User: The target is magnesium-dependent phosphatase-1 from Tuberaceae: MDPPKTLTDTHPLPKLIIFDLDFTLWPYWIDTHAIPPLRLPPPPPPPPPPPSSPLPTLLDATNTPLPLYPATLPLLAHLASASGVRLAVASRTHTPALALQALDLYNVRQYFDYLEIYPGSKTRHMHRLREKSGVEFRDMLFFDDERRNRDVCGLGVWFVLVGERGVGGGLFDRGVRGWRGGVGVAGAEEGKEVVEVVEVGLI

The starting antibody Fv, with heavy (HC) and light (LC) chains each numbered sequentially, is: VH: QVQLVESGAEVKKPGSSVKVSCKASGGIFSFPGISWVRQAPGRGLEWMGRFGPRLGAANYAQNFPGRVTITADKSTSTVYMELRSLTSDDTAVYYCARVKFGKAMDVWGQGTMVTVSS VL: AIRMTQSPSTLSASVGDRVTITCRASQTLYNFLAWYQQKPGKAPKLLIYDADFLLSGVPSRFSGSGSGTEFTLTISSLQPDDFATYYCQQSYSYPSVTFGQGTRLEIK

Predicted starting complex, target first:
Amino acid sequence: MDPPKTLTDTHPLPKLIIFDLDFTLWPYWIDTHAIPPLRLPPPPPPPPPPPSSPLPTLLDATNTPLPLYPATLPLLAHLASASGVRLAVASRTHTPALALQALDLYNVRQYFDYLEIYPGSKTRHMHRLREKSGVEFRDMLFFDDERRNRDVCGLGVWFVLVGERGVGGGLFDRGVRGWRGGVGVAGAEEGKEVVEVVEVGLI
Amino acid sequence: QVQLVESGAEVKKPGSSVKVSCKASGGIFSFPGISWVRQAPGRGLEWMGRFGPRLGAANYAQNFPGRVTITADKSTSTVYMELRSLTSDDTAVYYCARVKFGKAMDVWGQGTMVTVSS
Amino acid sequence: AIRMTQSPSTLSASVGDRVTITCRASQTLYNFLAWYQQKPGKAPKLLIYDADFLLSGVPSRFSGSGSGTEFTLTISSLQPDDFATYYCQQSYSYPSVTFGQGTRLEIK
């Protein structure tokens, strides 16, 4: 998968890129849909599958597959390779330990510089991320599937609404371009079935 | 706008089963979840279970041990709730509802009356 | 399982009154609580989720507050359309969902 164009175009990037987990990186609620313990699926028999093999998937205690969204792993890999960009998780899940276990088993935990995983308003998560990272709110870009979490825009954090397809390179580029322009993508997002970039510079 | 349309009212005998359908305009498999909730006449709301369309898995309330099965048919965008071993205490309106923000139920079906009588 | 208790069970009020309905949980929900309105013969309607987040299209006279174990639904100036039964719902306890027993709001 090609890198997001905003990673290679030599224009500014946000200093901290923040992701929700549920319905952002993976298409489920970890605290609701998954029955612990989580496991890796058995390794495939030799010969190994082709490099374009199925997406990373876990199993829960009932053998329910728990996949990532298709673009999650390639996007995180590209972001982790980019200079001047740090990554974080901000999640409100009721099961923080289970979410951390999933990140470990997917082998994606190492991509994140910060993990803020606990119940409550995401404004609390953003305050803690500012404290830990030293990145100002206006240099944070936050991807989340729930409109209620745009209350972080009151702090100056840039919010990107994630749609039904989860994260992806196109969404990431739209988010970065919105952040660069200092305005949200207004009107066009409200009536469409596509993922919207919503940022409100509160006065 | 999303609509949920349920199957029609049913009259059942004790000991039988009922299967109620719930069809979503615009497809069901984009939903984070679908819950089934029932309400006996003059009574409160009782959660029965939840289906995760993306994973194809369900969770059930403990007060219906072994009696409820929630399934889906992707080709028709329909979720089904089957309640077995009916008694007169199962007479109720059965709702399907989309589960989304805050794990709350933001879109509801019109309800399906199930009457269990001898 | 989390027990949800609403008070009062029935409330009589007049148009224009300020009305408060309370929901109490047997353990902390943090802010994972929803409020519903139901009129006779109709499906419930979601008003508020995450304790205080008002859905688009719900009149601004409705508000929610609280966290932890005690939550309130407030109607600042009661209108004729507001006479209904109100339910709270917890969405914190995996995997279960629990509703309060309901509060019937009647015209005085």

Reply: All structures and binding changes here are computed predictions, not measurements.

User: After editing LC serine 91 to threonine, does the binder bind the target more or less avidly?

Reply: More avidly, the prediction suggests. Both residues only graze target His94, so the contacts do not explain the gain. This variant becomes the template, the best design so far, on which the next edit is made.

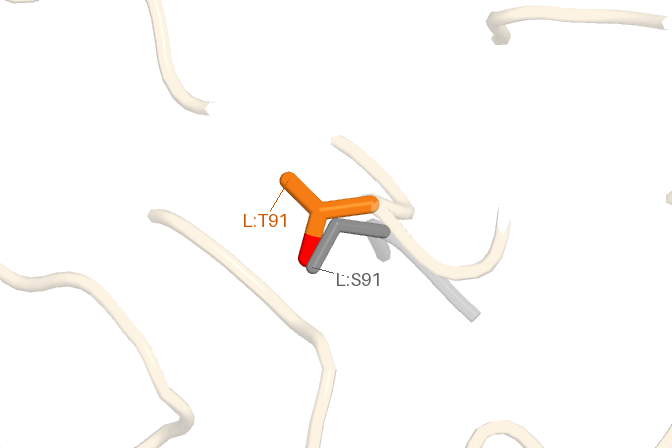
LC serine 91 to threonine, old side chain gray and new orange, with no target residue (otherwise blue) near enough to draw. The close-ups each come from a single predicted structure, whose polar contacts are dashed; only those that persist from model to model count as bonds in the text.

User: What happens to binding in the HC lysine 103 to glutamine variant?

Reply: It is predicted to fall sharply. The lysine lies against target Trp29, forms a salt bridge with target Asp31 and hydrogen-bonds to target Thr32. The variant cannot be placed reliably, but neutral glutamine would forfeit the salt bridge, a plausible cause. Lysine stays.

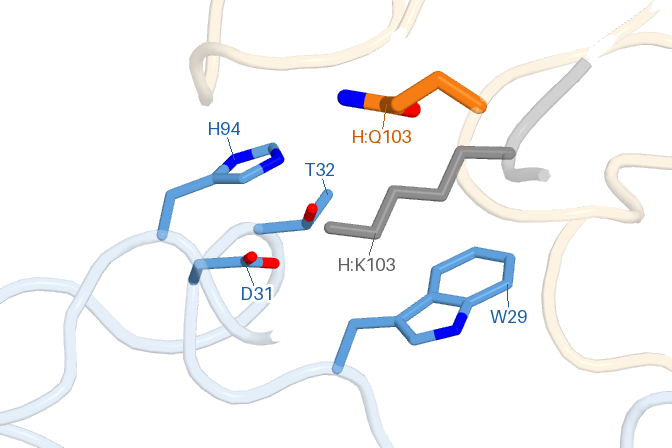
HC lysine 103 to glutamine, overlaid on the earlier pose, with target Trp29, Asp31, Thr32 and His94.

User: Does the LC asparagine 31 to aspartate variant gain or lose affinity compared with the template?

Reply: It gains a great deal of predicted affinity. A hydrogen bond to target Arg92 becomes a salt bridge. Adding a complementary charge at nearly the same size apparently outweighs LC Phe32 losing its contact with that arginine. The template takes the aspartate.

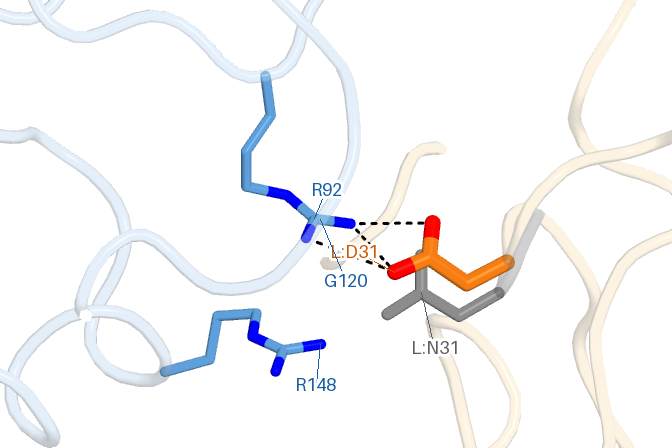
LC asparagine 31 to aspartate, with target Arg92, Gly120 and Arg148.

User: Do LC aspartate 31 to tryptophan and LC tyrosine 49 to asparagine together make binding less effective?

Reply: Yes, far less effective in the model. The edits remove the charge paired with target Arg92 and the ring resting on target Arg148. Either loss could matter, but the variant has no dependable pose and neither edit is isolated. Both are dropped.

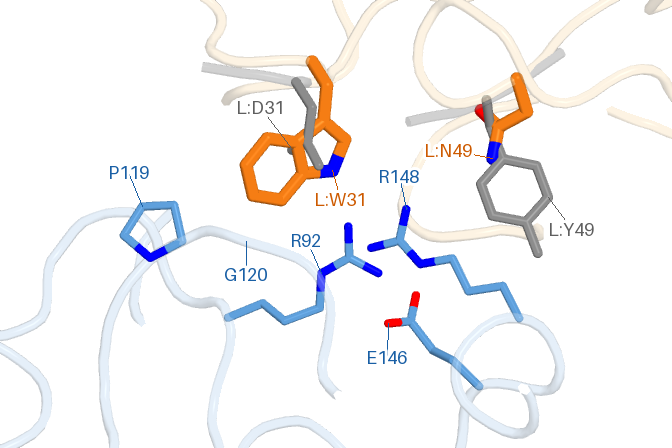
LC aspartate 31 to tryptophan and tyrosine 49 to asparagine, with target Arg92, Pro119, Glu146 and Arg148.

User: After HC proline 32 to tyrosine and LC aspartate 31 to glutamate, is binding more or less avid?

Reply: Much less avid, as computed, and the pose is uncertain. The proline nestles against target Phe23 and Trp29, where tyrosine may be too bulky. Glutamate keeps its charge but might be too long to pair well with target Arg92. The effects cannot be separated, and the template stands.

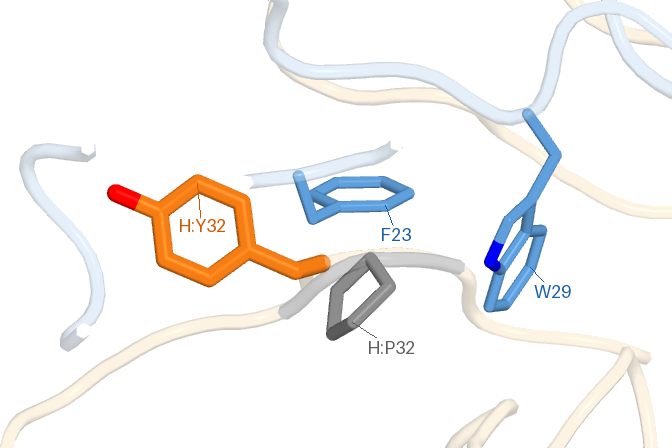
HC proline 32 to tyrosine, overlaid on the earlier pose, with target Phe23 and Trp29.

User: What happens to binding with LC tyrosine 94 to phenylalanine?

Reply: It is expected to go up. Either ring rests against target Thr32, so the hydroxyl seems dispensable, though the contacts do not show why removing it helps. Phenylalanine joins the template.

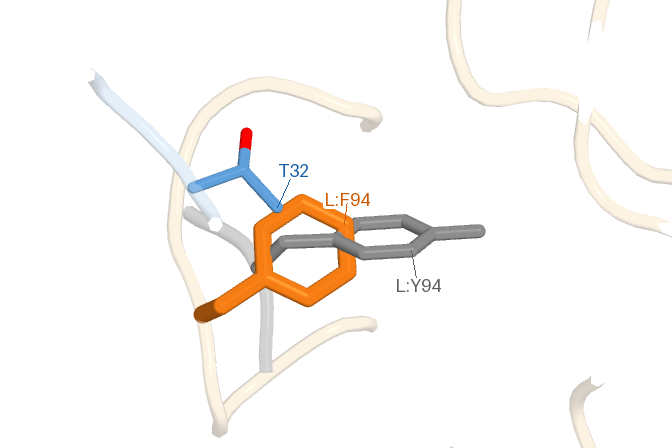
LC tyrosine 94 to phenylalanine, with target Thr32.

User: Explain whether combining HC phenylalanine 101 to lysine with LC tyrosine 92 to leucine gains or loses affinity.

Reply: It gains predicted affinity. HC Phe101 only brushes target Glu146, and the lysine finds no lasting partner. LC Leu92 preserves the tyrosine's packing and backbone hydrogen bond with target His94, while LC Phe32 regains contact with target Arg92. Neither edit can be credited alone, and both enter the template.

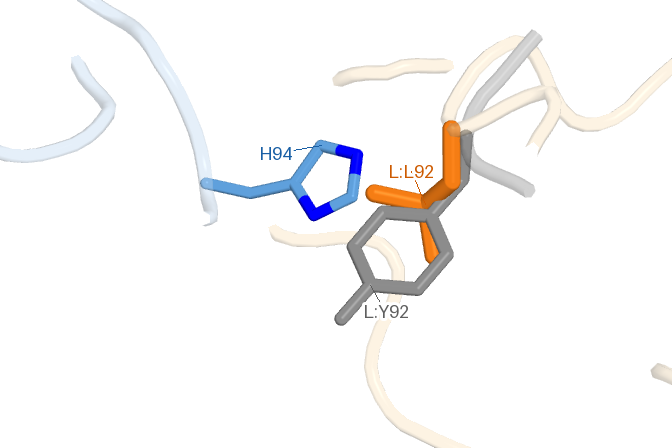
LC tyrosine 92 to leucine, with target His94.

User: Does LC tyrosine 30 to threonine render the binder less effective?

Reply: Yes, modelled binding is far weaker. Tyrosine spans target His94 and Pro119, whereas threonine reaches only the proline. HC Lys103 also loses its hydrogen bond to target Thr32, and LC Phe32 its contact with target His94. The large ring probably supports the surrounding interface, and it stays.

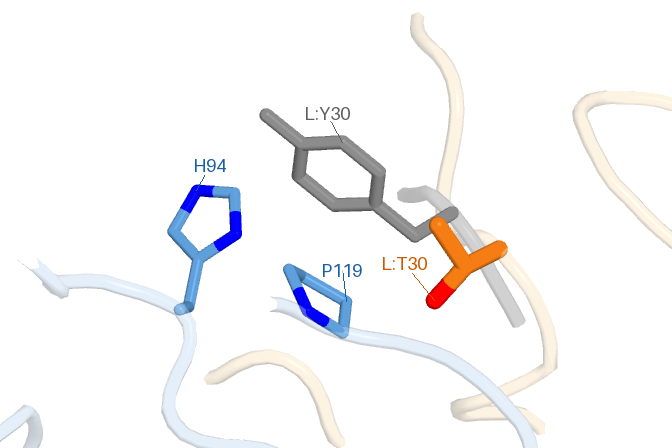
LC tyrosine 30 to threonine, with target His94 and Pro119.

User: After LC phenylalanine 94 to histidine, does the binder bind more or less avidly?

Reply: Apparently neither; predicted binding looks about the same. Phenylalanine leans on target Thr32 and Ile35, while histidine skims those two plus target Asp31, Ala34 and Pro36. Several light touches may make up for the firmer ones. The template keeps phenylalanine.

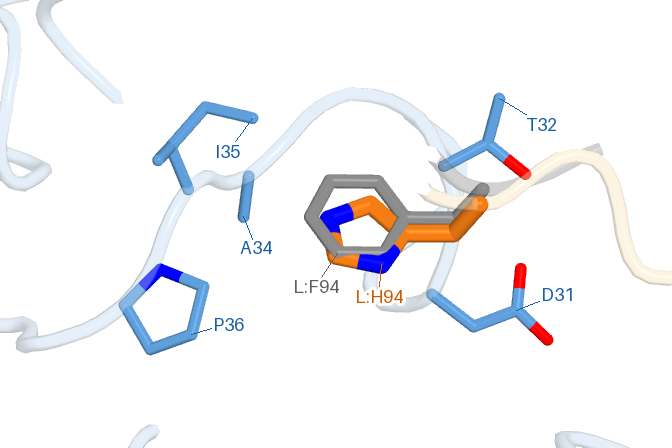
LC phenylalanine 94 to histidine, with target Asp31, Thr32, Ala34, Ile35 and Pro36.

User: What happens to binding in the LC tyrosine 30 to tryptophan variant?

Reply: It is predicted to stay roughly put. Tryptophan covers target His94 and Pro119 as tyrosine does. Together with the threonine trial, this suggests that reaching both residues matters and further bulk adds little. Tyrosine remains.

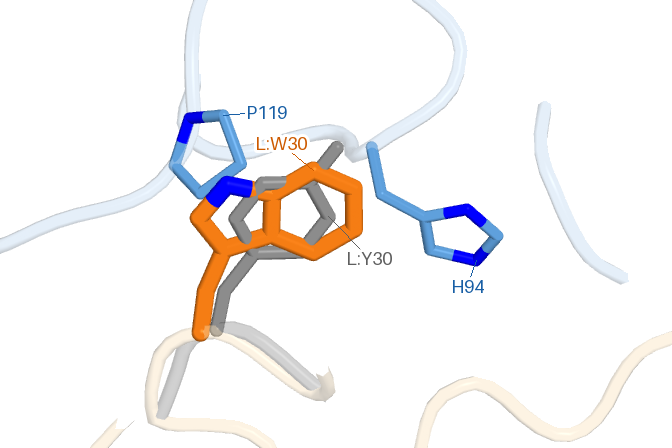
LC tyrosine 30 to tryptophan, with target His94 and Pro119.

User: Does the HC glycine 102 to phenylalanine variant gain or lose affinity?

Reply: It loses much of its computed affinity. The new ring presses on target Glu146, which glycine scarcely reaches, and HC Lys101 picks up target Phe23, Trp29 and Asp145. However, HC Arg50, HC Leu55 and LC Phe32 lose target Thr32, Thr64 and His94, respectively. The bulk may shift the binder, buying local contacts at the expense of overall fit. Glycine stays.

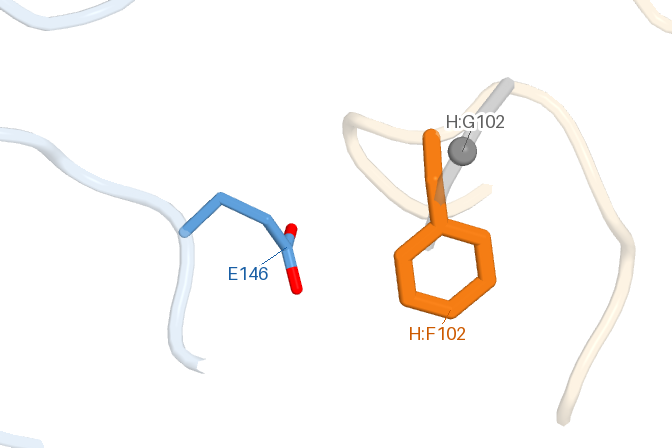
HC glycine 102 to phenylalanine, with target Glu146.

User: Does LC phenylalanine 32 to histidine make the binder less effective?

Reply: Yes, far less effective, by prediction. Phenylalanine fits against target Arg92, His94 and Pro119, while histidine makes only a glancing contact with that arginine. The smaller, more polar ring seems unable to fill this patch, and the edit is discarded.

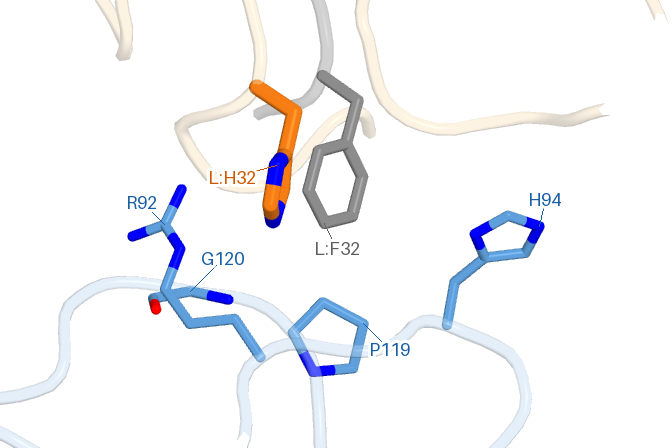
LC phenylalanine 32 to histidine, with target Arg92, His94, Pro119 and Gly120.

User: After LC leucine 92 to alanine, is binding more or less avid?

Reply: Much less avid in the model. The backbone hydrogen bond to target His94 survives, but the packing against it disappears, and HC Arg50 loses target Thr32. Tyrosine and leucine both supply that packing, so side-chain bulk probably matters here. Leucine is retained.

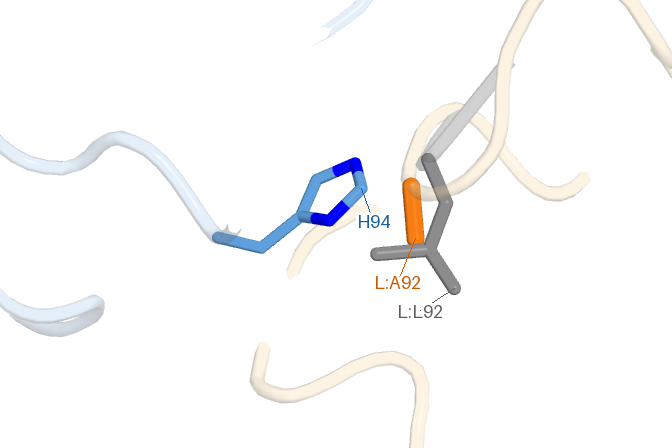
LC leucine 92 to alanine, with target His94.

User: What happens to binding with HC phenylalanine 31 to aspartate?

Reply: It is expected to go down. Neither residue touches the target consistently, and LC Asp50 no longer sits near the like-charged target Glu146, which should if anything help. The contacts leave this loss unexplained. Phenylalanine stays.

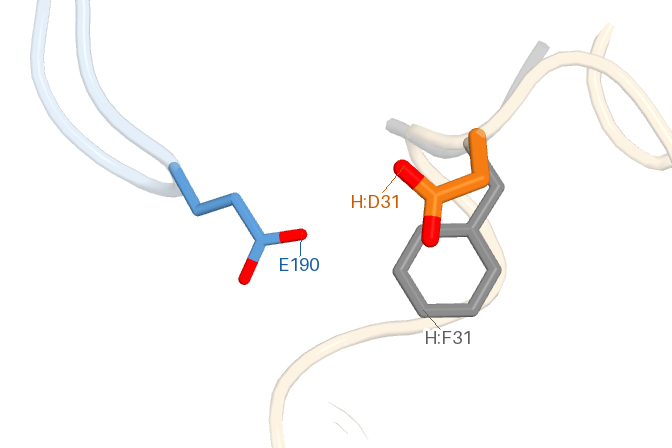
HC phenylalanine 31 to aspartate, with target Glu190.

User: Explain whether the HC proline 32 to isoleucine variant gains or loses affinity.

Reply: It loses predicted affinity heavily, and no trustworthy pose emerges. Proline's compact, rigid ring may shape the loop to fit target Phe23 and Trp29 in a way branched isoleucine cannot. That also fits the earlier trial with tyrosine here. The template keeps proline.

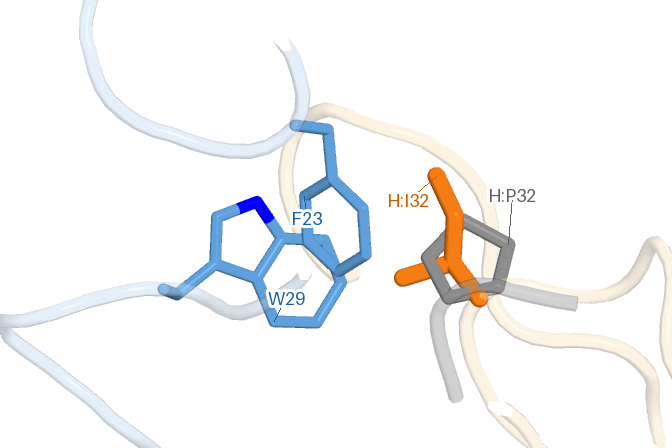
HC proline 32 to isoleucine, overlaid on the earlier pose, with target Phe23 and Trp29.

User: Does HC arginine 50 to threonine render the binder less effective?

Reply: Yes, computed binding is far weaker. Arginine reaches target Thr32, while the shorter threonine holds no stable contact. HC Arg54 loses its hydrogen bond to the target Glu164 backbone, and HC Leu55 leaves target Tyr28. LC Tyr49 gains target Glu146 and LC Phe94 gains target Trp29, apparently too little to offset the loosened HC loop. Arginine stays.

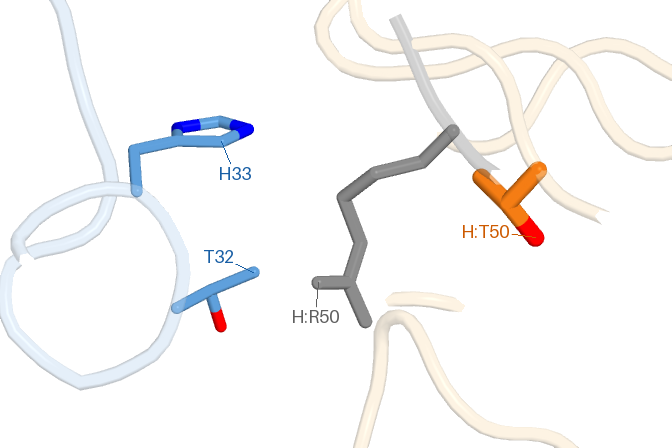
HC arginine 50 to threonine, with target Thr32 and His33.

User: Which design is best overall?

Reply: The template carrying LC Asp31, Thr91, Leu92 and Phe94 with HC Lys101, predicted to bind far better than the starting design: VH: QVQLVESGAEVKKPGSSVKVSCKASGGIFSFPGISWVRQAPGRGLEWMGRFGPRLGAANYAQNFPGRVTITADKSTSTVYMELRSLTSDDTAVYYCARVKKGKAMDVWGQGTMVTVSS VL: AIRMTQSPSTLSASVGDRVTITCRASQTLYDFLAWYQQKPGKAPKLLIYDADFLLSGVPSRFSGSGSGTEFTLTISSLQPDDFATYYCQQTLSFPSVTFGQGTRLEIK

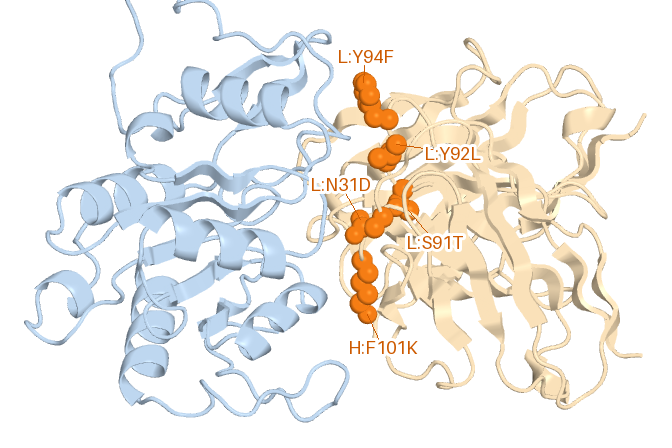
The final complex, target pale blue and binder pale orange, with side chains that differ from the start as orange spheres.

User: What does this target want from a binder?

Reply: The predictions favor complementary charges: aspartate at LC 31 for target Arg92, and lysine at HC 103 for target Asp31. LC Asp50 also forms salt bridges with target Arg92 and Arg148, though no trial tests it.

Around target His94 and Pro119, they favor broad packing: tyrosine or tryptophan at LC 30, phenylalanine at LC 32 and a substantial side chain such as leucine at LC 92. Near target Phe23, Trp29 and Thr32, they favor proline at HC 32, the long arginine at HC 50, and phenylalanine or histidine at LC 94. Threonine at LC 91 and phenylalanine at HC 31 are preferred for reasons the contacts do not reveal.

They argue against removing the paired charges, shrinking the side chains around target His94, replacing HC Pro32 or putting a bulky ring at HC Gly102, even when new contacts appear.